Mutations in a minibinder against a DUF1795 protein

An arginine projecting from a helix toward a neighbouring β-strand marked the binding site on the target, a DUF1795 domain-containing protein from Paenibacillus sp. N3.4. The binder was a 64-residue minibinder. All structures and changes in binding described here came from computational prediction, and none was measured.

Target sequence: MAGLAKVQSEVDERVQDFASVEDVANIQLAIRYFNYTMLFISAEPKKDETRVGTLASYLEQAKKKAAISSADIMEEKQTKLFGFDAVQLTYVNHGDWDKRIDTLLIFMSDSHIYTIRNSSYEVTYKSSVQEFKTLLESMEFHEK

Starting binder sequence: MLPDVIMTATSDAGLYVAEIRDGDRPLAEIWLRADDDEEAEERVRRIAAALGIDVESVEHRASR

The binder's third strand paired with the target through backbone hydrogen bonds, from binder L27, E29 and W31 to target F34, R32 and A30, respectively. Each mutant was built on and compared with the best design so far, called the reference.

E29P/W31Q altered this strand, where binder E29 formed salt bridges with target R14 and R32, and binder W31 rested against target R14 and A30. Once the pair was introduced, the design was predicted to bind far more weakly. No reliable complex emerged. Proline cannot donate a backbone hydrogen bond and glutamine offers little nonpolar surface, so either could have been responsible.

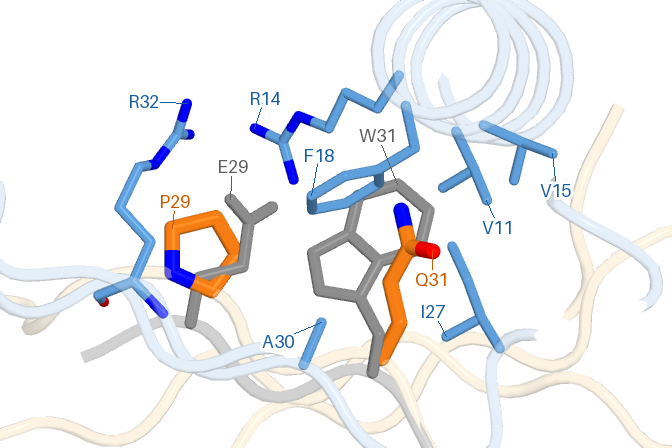
E29P/W31Q laid onto the reference pose near target R14, A30 and R32, with old side chains gray, new ones orange and target residues blue. These views use one predicted model apiece and draw its polar contacts as dashes; the text goes by what most predictions agree on, which may be fewer bonds.

I30F/L32Q replaced binder I30, which lay against target I31, and L32, which grazed target Q28 and L29. Compared with the reference, it was predicted to reduce affinity sharply. Its placement was uncertain; a bulky ring and a polar amide may have disturbed this nonpolar face of the strand.

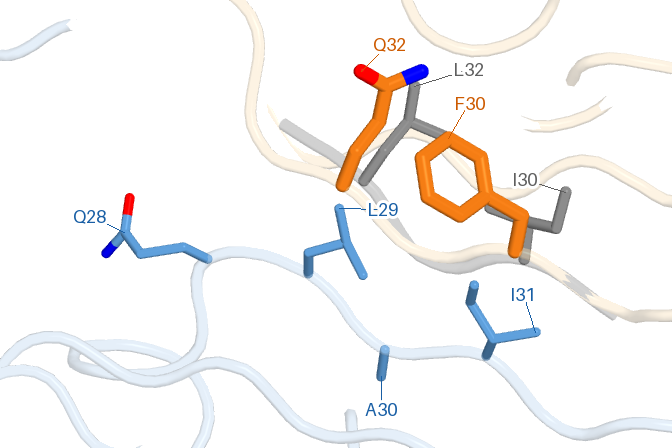
I30F/L32Q near target Q28, L29 and I31.

I30A/I47F shortened binder I30 and enlarged I47, a helix residue in faint contact with target L29 and I31. The affinity prediction was a steep decline. With no dependable pose, the cause remained open, though the added ring evidently did not compensate for the shortened isoleucine.

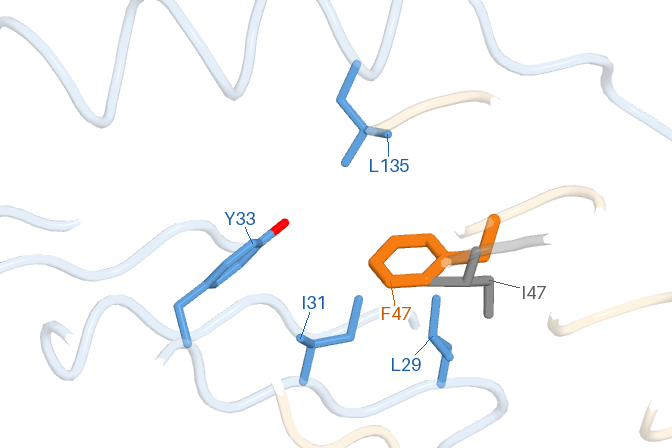
I47F near target L29, I31, Y33 and L135.

A28E/R33W changed binder A28, just within reach of target R32 and Y33, and R33, which hydrogen-bonded to the backbone of target V24 and I27 and leaned on Q28. With these mutations, the modelled binding became much weaker. The complex could not be placed confidently. Tryptophan probably could not reproduce the arginine's hydrogen bonds, and the glutamate may have added a cost.

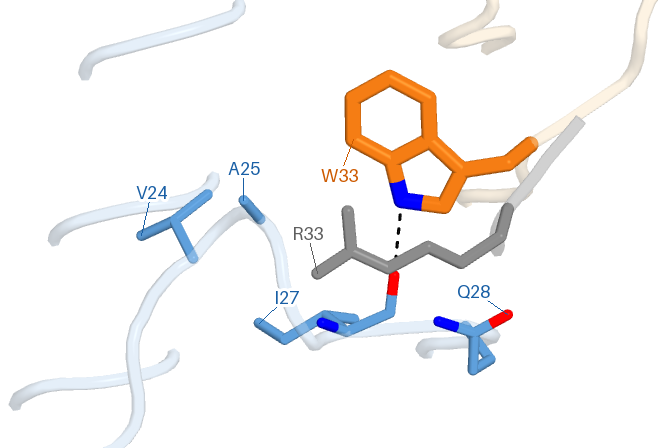
R33W near target V24, I27 and Q28.

T8N/A28V changed binder T8, which had no persistent target contact, along with the lightly engaged A28. Relative to the reference, it was predicted to enhance affinity, and it was carried forward. Binder N8 now met target V11, and V28 packed against target Y33. Valine suits a β-strand and adds nonpolar surface, but the two contributions were not separated.

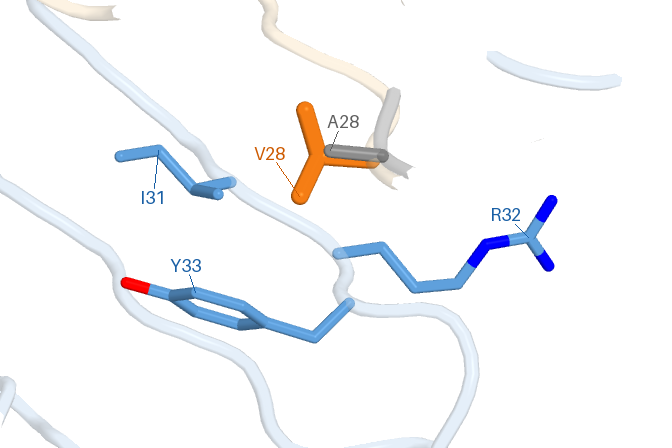
A28V near target I31, R32 and Y33.

D12Y replaced a binder loop aspartate that only brushed target V24. The affinity prediction was an improvement, and this mutant became the reference. The tyrosine lay against target D12 and V24 and hydrogen-bonded to target Q16. It probably suited this mixed surface by covering nonpolar atoms while offering a polar tip, and it removed a negative charge near the target's aspartate.

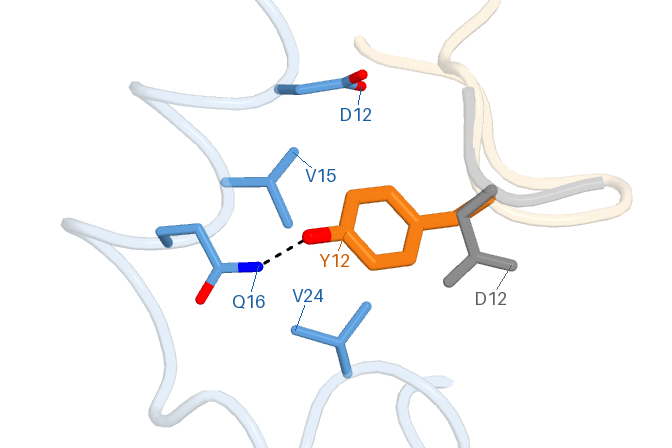
Binder D12Y near target D12, V15, Q16 and V24.

E29D/S63Y shortened binder E29, by then salt-bridged only to target R14, and replaced S63, which lacked a steady partner. Once both were in place, the design became a tighter binder in the model, and both were retained. Binder D29 bridged target R14 and R32, binder E19 also paired with R14, and Y63 packed against and hydrogen-bonded to target D12. Better charge pairing, the new tyrosine or both could explain the gain.

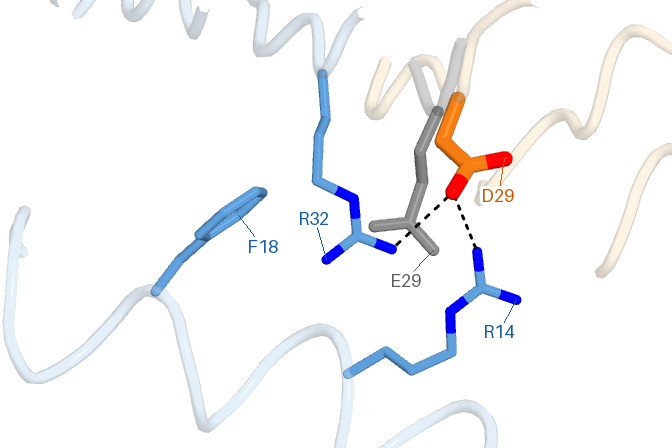
E29D near target R14, F18 and R32.

L27A/R64L changed binder L27, bonded through its backbone to target F34, and R64, which skimmed target Q8. Against the new reference, it was predicted to reduce affinity. A27 kept the backbone bond and L64 gained contacts with target L4 and Q8, while binder Y12 left target D12 and binder L51 left target I31. These mixed changes did not clearly explain the decline.

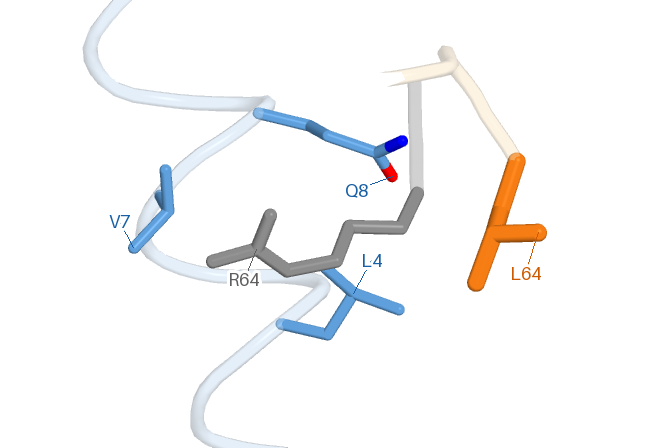
R64L near target L4, V7 and Q8.

Y12I/L32D replaced binder Y12, which covered target D12, V15 and V24 and bonded to Q16, and the marginally engaged L32. Predicted affinity declined. I12 scarcely reached the target valines, D32 sat against target L29, and binder S11 lost its hydrogen bonds to target D12. Losing the tyrosine and placing a charge beside a leucine were both plausible costs.

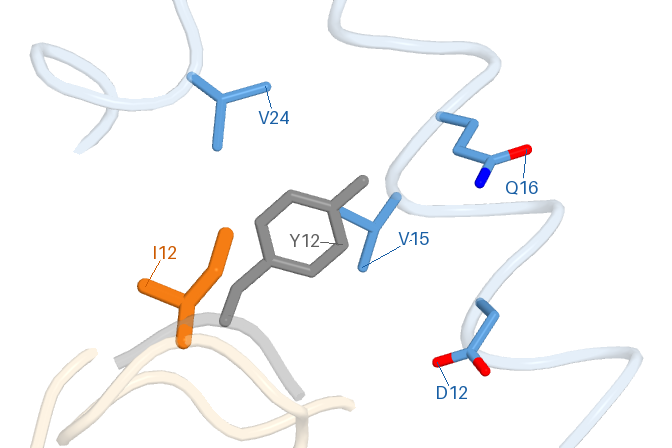
Y12I/L32D, showing position 12 near target D12, V15, Q16 and V24.

L27V revisited the binder residue that bonded to the backbone of target F34. With valine there, the design was expected to bind about as tightly as before, and the reference was kept. The bond persisted, suggesting that the main chain mattered most here, although binder D29 lost its salt bridge to target R14.

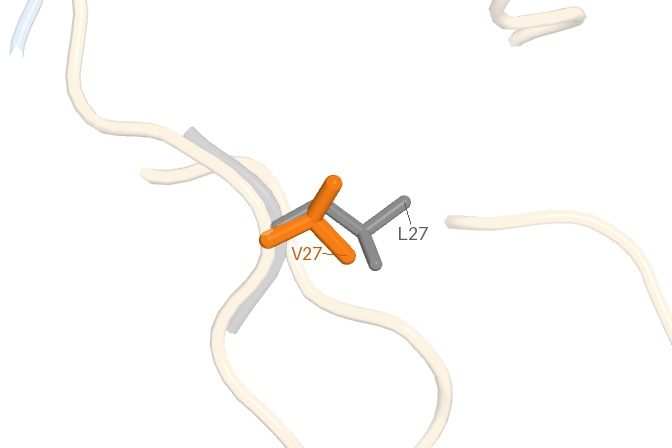
L27V, with no target residue close enough to be drawn.

S11E replaced a binder loop serine that hydrogen-bonded to target D12 through both backbone and side chain. Compared with the reference, it was predicted to lower affinity. The glutamate found no stable partner, and binder Y12 also lost contact with target D12. A hydrogen-bond donor had become a negative charge beside an aspartate, which probably unsettled the loop.

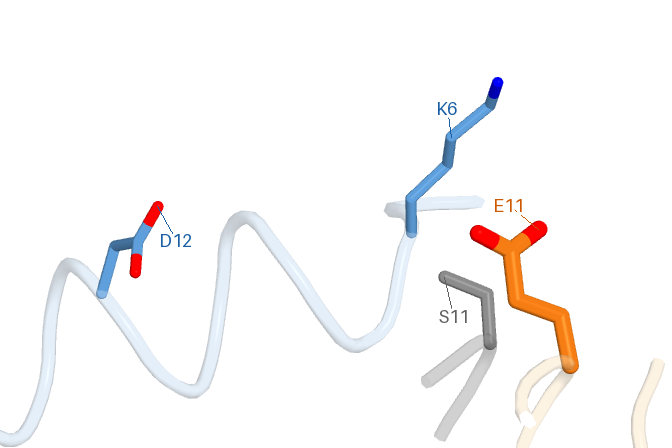
S11E near target K6 and D12.

S11E/L51N combined that mutation with a change at binder L51, which packed against target I31, Y33 and L135. The affinity prediction was again a decline. E11 lay close to the like-charged target D12, while N51 hydrogen-bonded to target Y33 but lost I31 and L135. Since S11E was unfavorable alone, the asparagine's share was unclear.

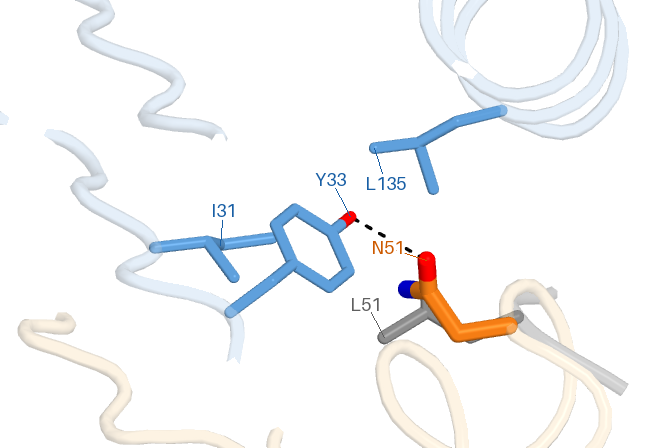
L51N near target I31, Y33 and L135.

L15Y/R33L changed binder L15, which rested on target V15, and R33, with its bonds to the backbone of target V24 and I27. Once these were introduced, predicted binding became far weaker. Y15 hydrogen-bonded to the backbone of target I27, but L33 merely grazed target Q28, and binder Y12 lost its bond to target Q16. Leucine cannot replace arginine's hydrogen bonding, and the larger residue at 15 may have displaced the nearby loop.

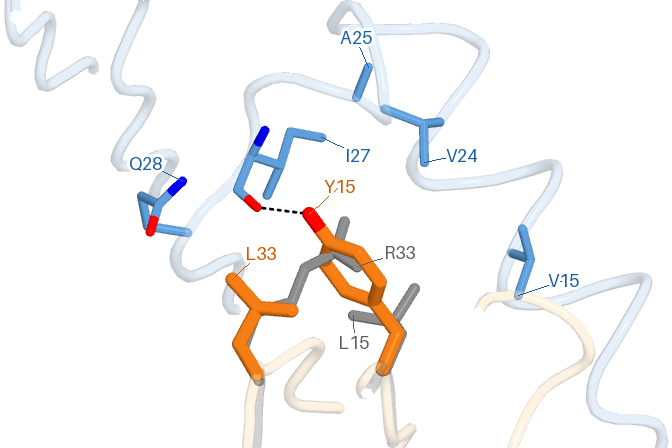
L15Y/R33L near target V15, V24, I27 and Q28.

V28D/W31E replaced binder V28, lying against target Y33, and W31, which now spanned target V15, F18, A30 and R32. Relative to the reference, it was predicted to reduce affinity greatly. No trustworthy pose was obtained. Both mutations put carboxylates where nonpolar side chains had packed, and burying these charges was probably costly despite the nearby target arginines.

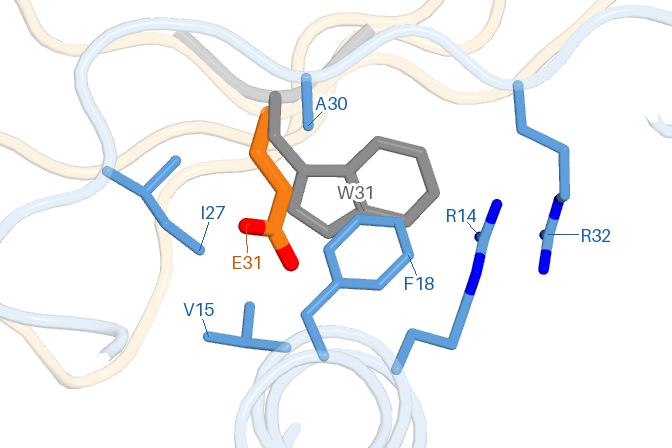
W31E laid onto the reference pose near target R14, V15, F18, A30 and R32.

E19W replaced a binder glutamate that both touched and salt-bridged target R14. Predicted affinity fell. The tryptophan still met R14, but the binder shifted, losing contacts with target V11, D12 and V15 while binder D35 paired with target K144. A ring apparently could not substitute for the charge pair without disturbing the fit.

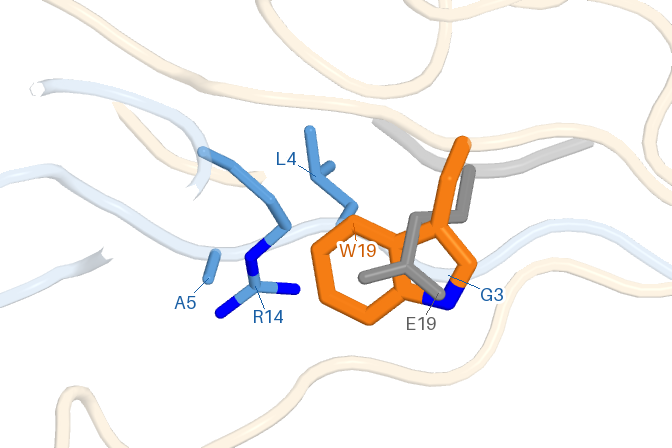
E19W near target L4, A5 and R14.

L15R/D29Y removed binder L15 from against target V15 and D29 from its salt bridges with target R14 and R32. With both changes, the design was modelled as a much weaker binder. R15 only brushed target V24. Y29 kept the backbone bond, touched both arginines and hydrogen-bonded to R14, but could not balance their charge. Lost nonpolar packing and lost ion pairs may each have contributed.

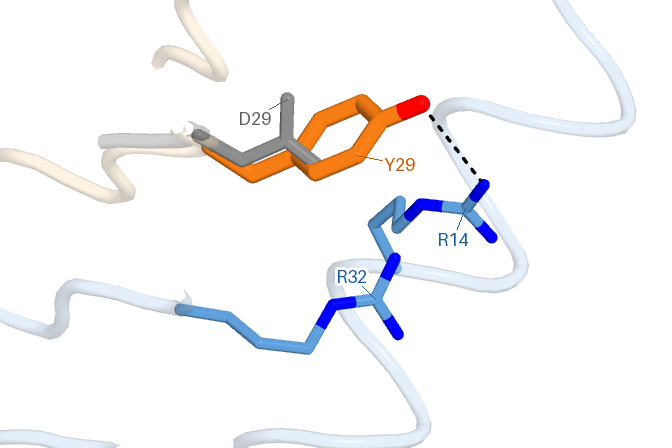
D29Y near target R14 and R32.

L51F enlarged the binder leucine that sat against target I31, Y33 and L135. Compared with the reference, it was predicted to reduce affinity substantially. The phenylalanine kept I31 and Y33 but lost L135. A flat ring may have fitted this patch less well than a branched chain, although the contacts hardly explained so large a drop.

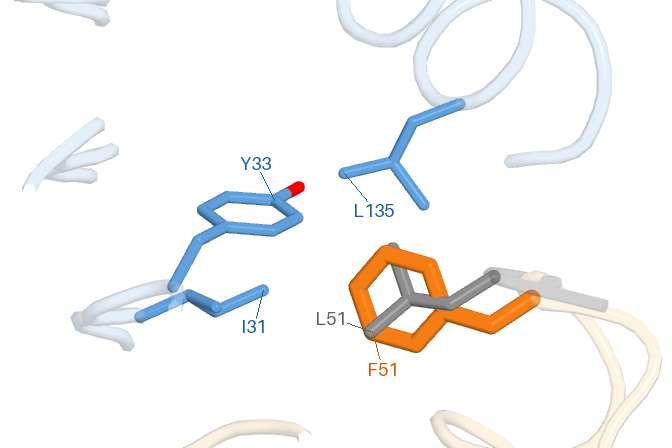
L51F near target I31, Y33 and L135.

T10E replaced a binder loop threonine packed against target V11. The affinity prediction was a large decline. E10 scarcely reached V11, the binder moved, and the contacts of binder N8, Y12 and L15 with target V11, Q16 and V15, respectively, were lost. A long, charged side chain probably suited this nonpolar helix face poorly.

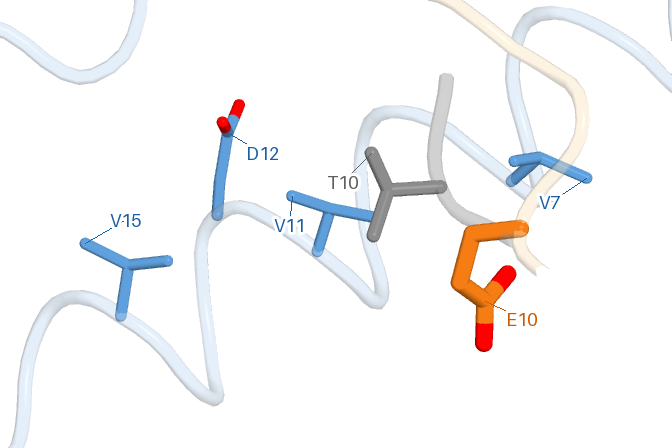
T10E near target V7, V11, D12 and V15.

The best design overall carried T8N/D12Y/A28V/E29D/S63Y. It had a confidently modelled interface and was predicted to bind far better than the starting design.

Final binder sequence: MLPDVIMNATSYAGLYVAEIRDGDRPLVDIWLRADDDEEAEERVRRIAAALGIDVESVEHRAYR

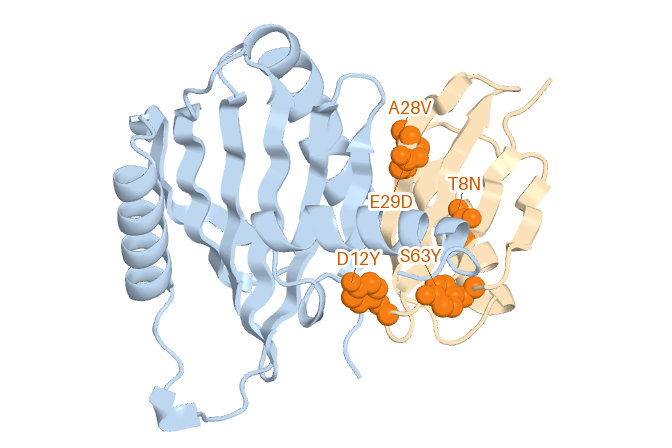
The final complex, with the target pale blue, the binder pale orange and side chains that differ from the start as orange spheres.

The predictions favored a binder strand paired with target A30, R32 and F34, carrying valine at 28 against target Y33, isoleucine at 30 against target I31, tryptophan at 31 over target V15 and F18, and arginine at 33 to bond with the target backbone. They also favored acidic residues at binder 19 and 29 facing the target arginines, and leucine at 15 against target V15. Most of these preferences rested on paired mutations.

Single mutations more directly supported the glutamate at 19, threonine at 10 against target V11, serine at 11 beside target D12, tyrosine at 12 reaching target Q16 and V24, and leucine at 51 against target I31, Y33 and L135. Position 27 tolerated valine. The predictions argued against glutamate at binder 10 or 11 and large rings at 19 or 51 and, less directly, against proline in the pairing strand or charges on its nonpolar contacts.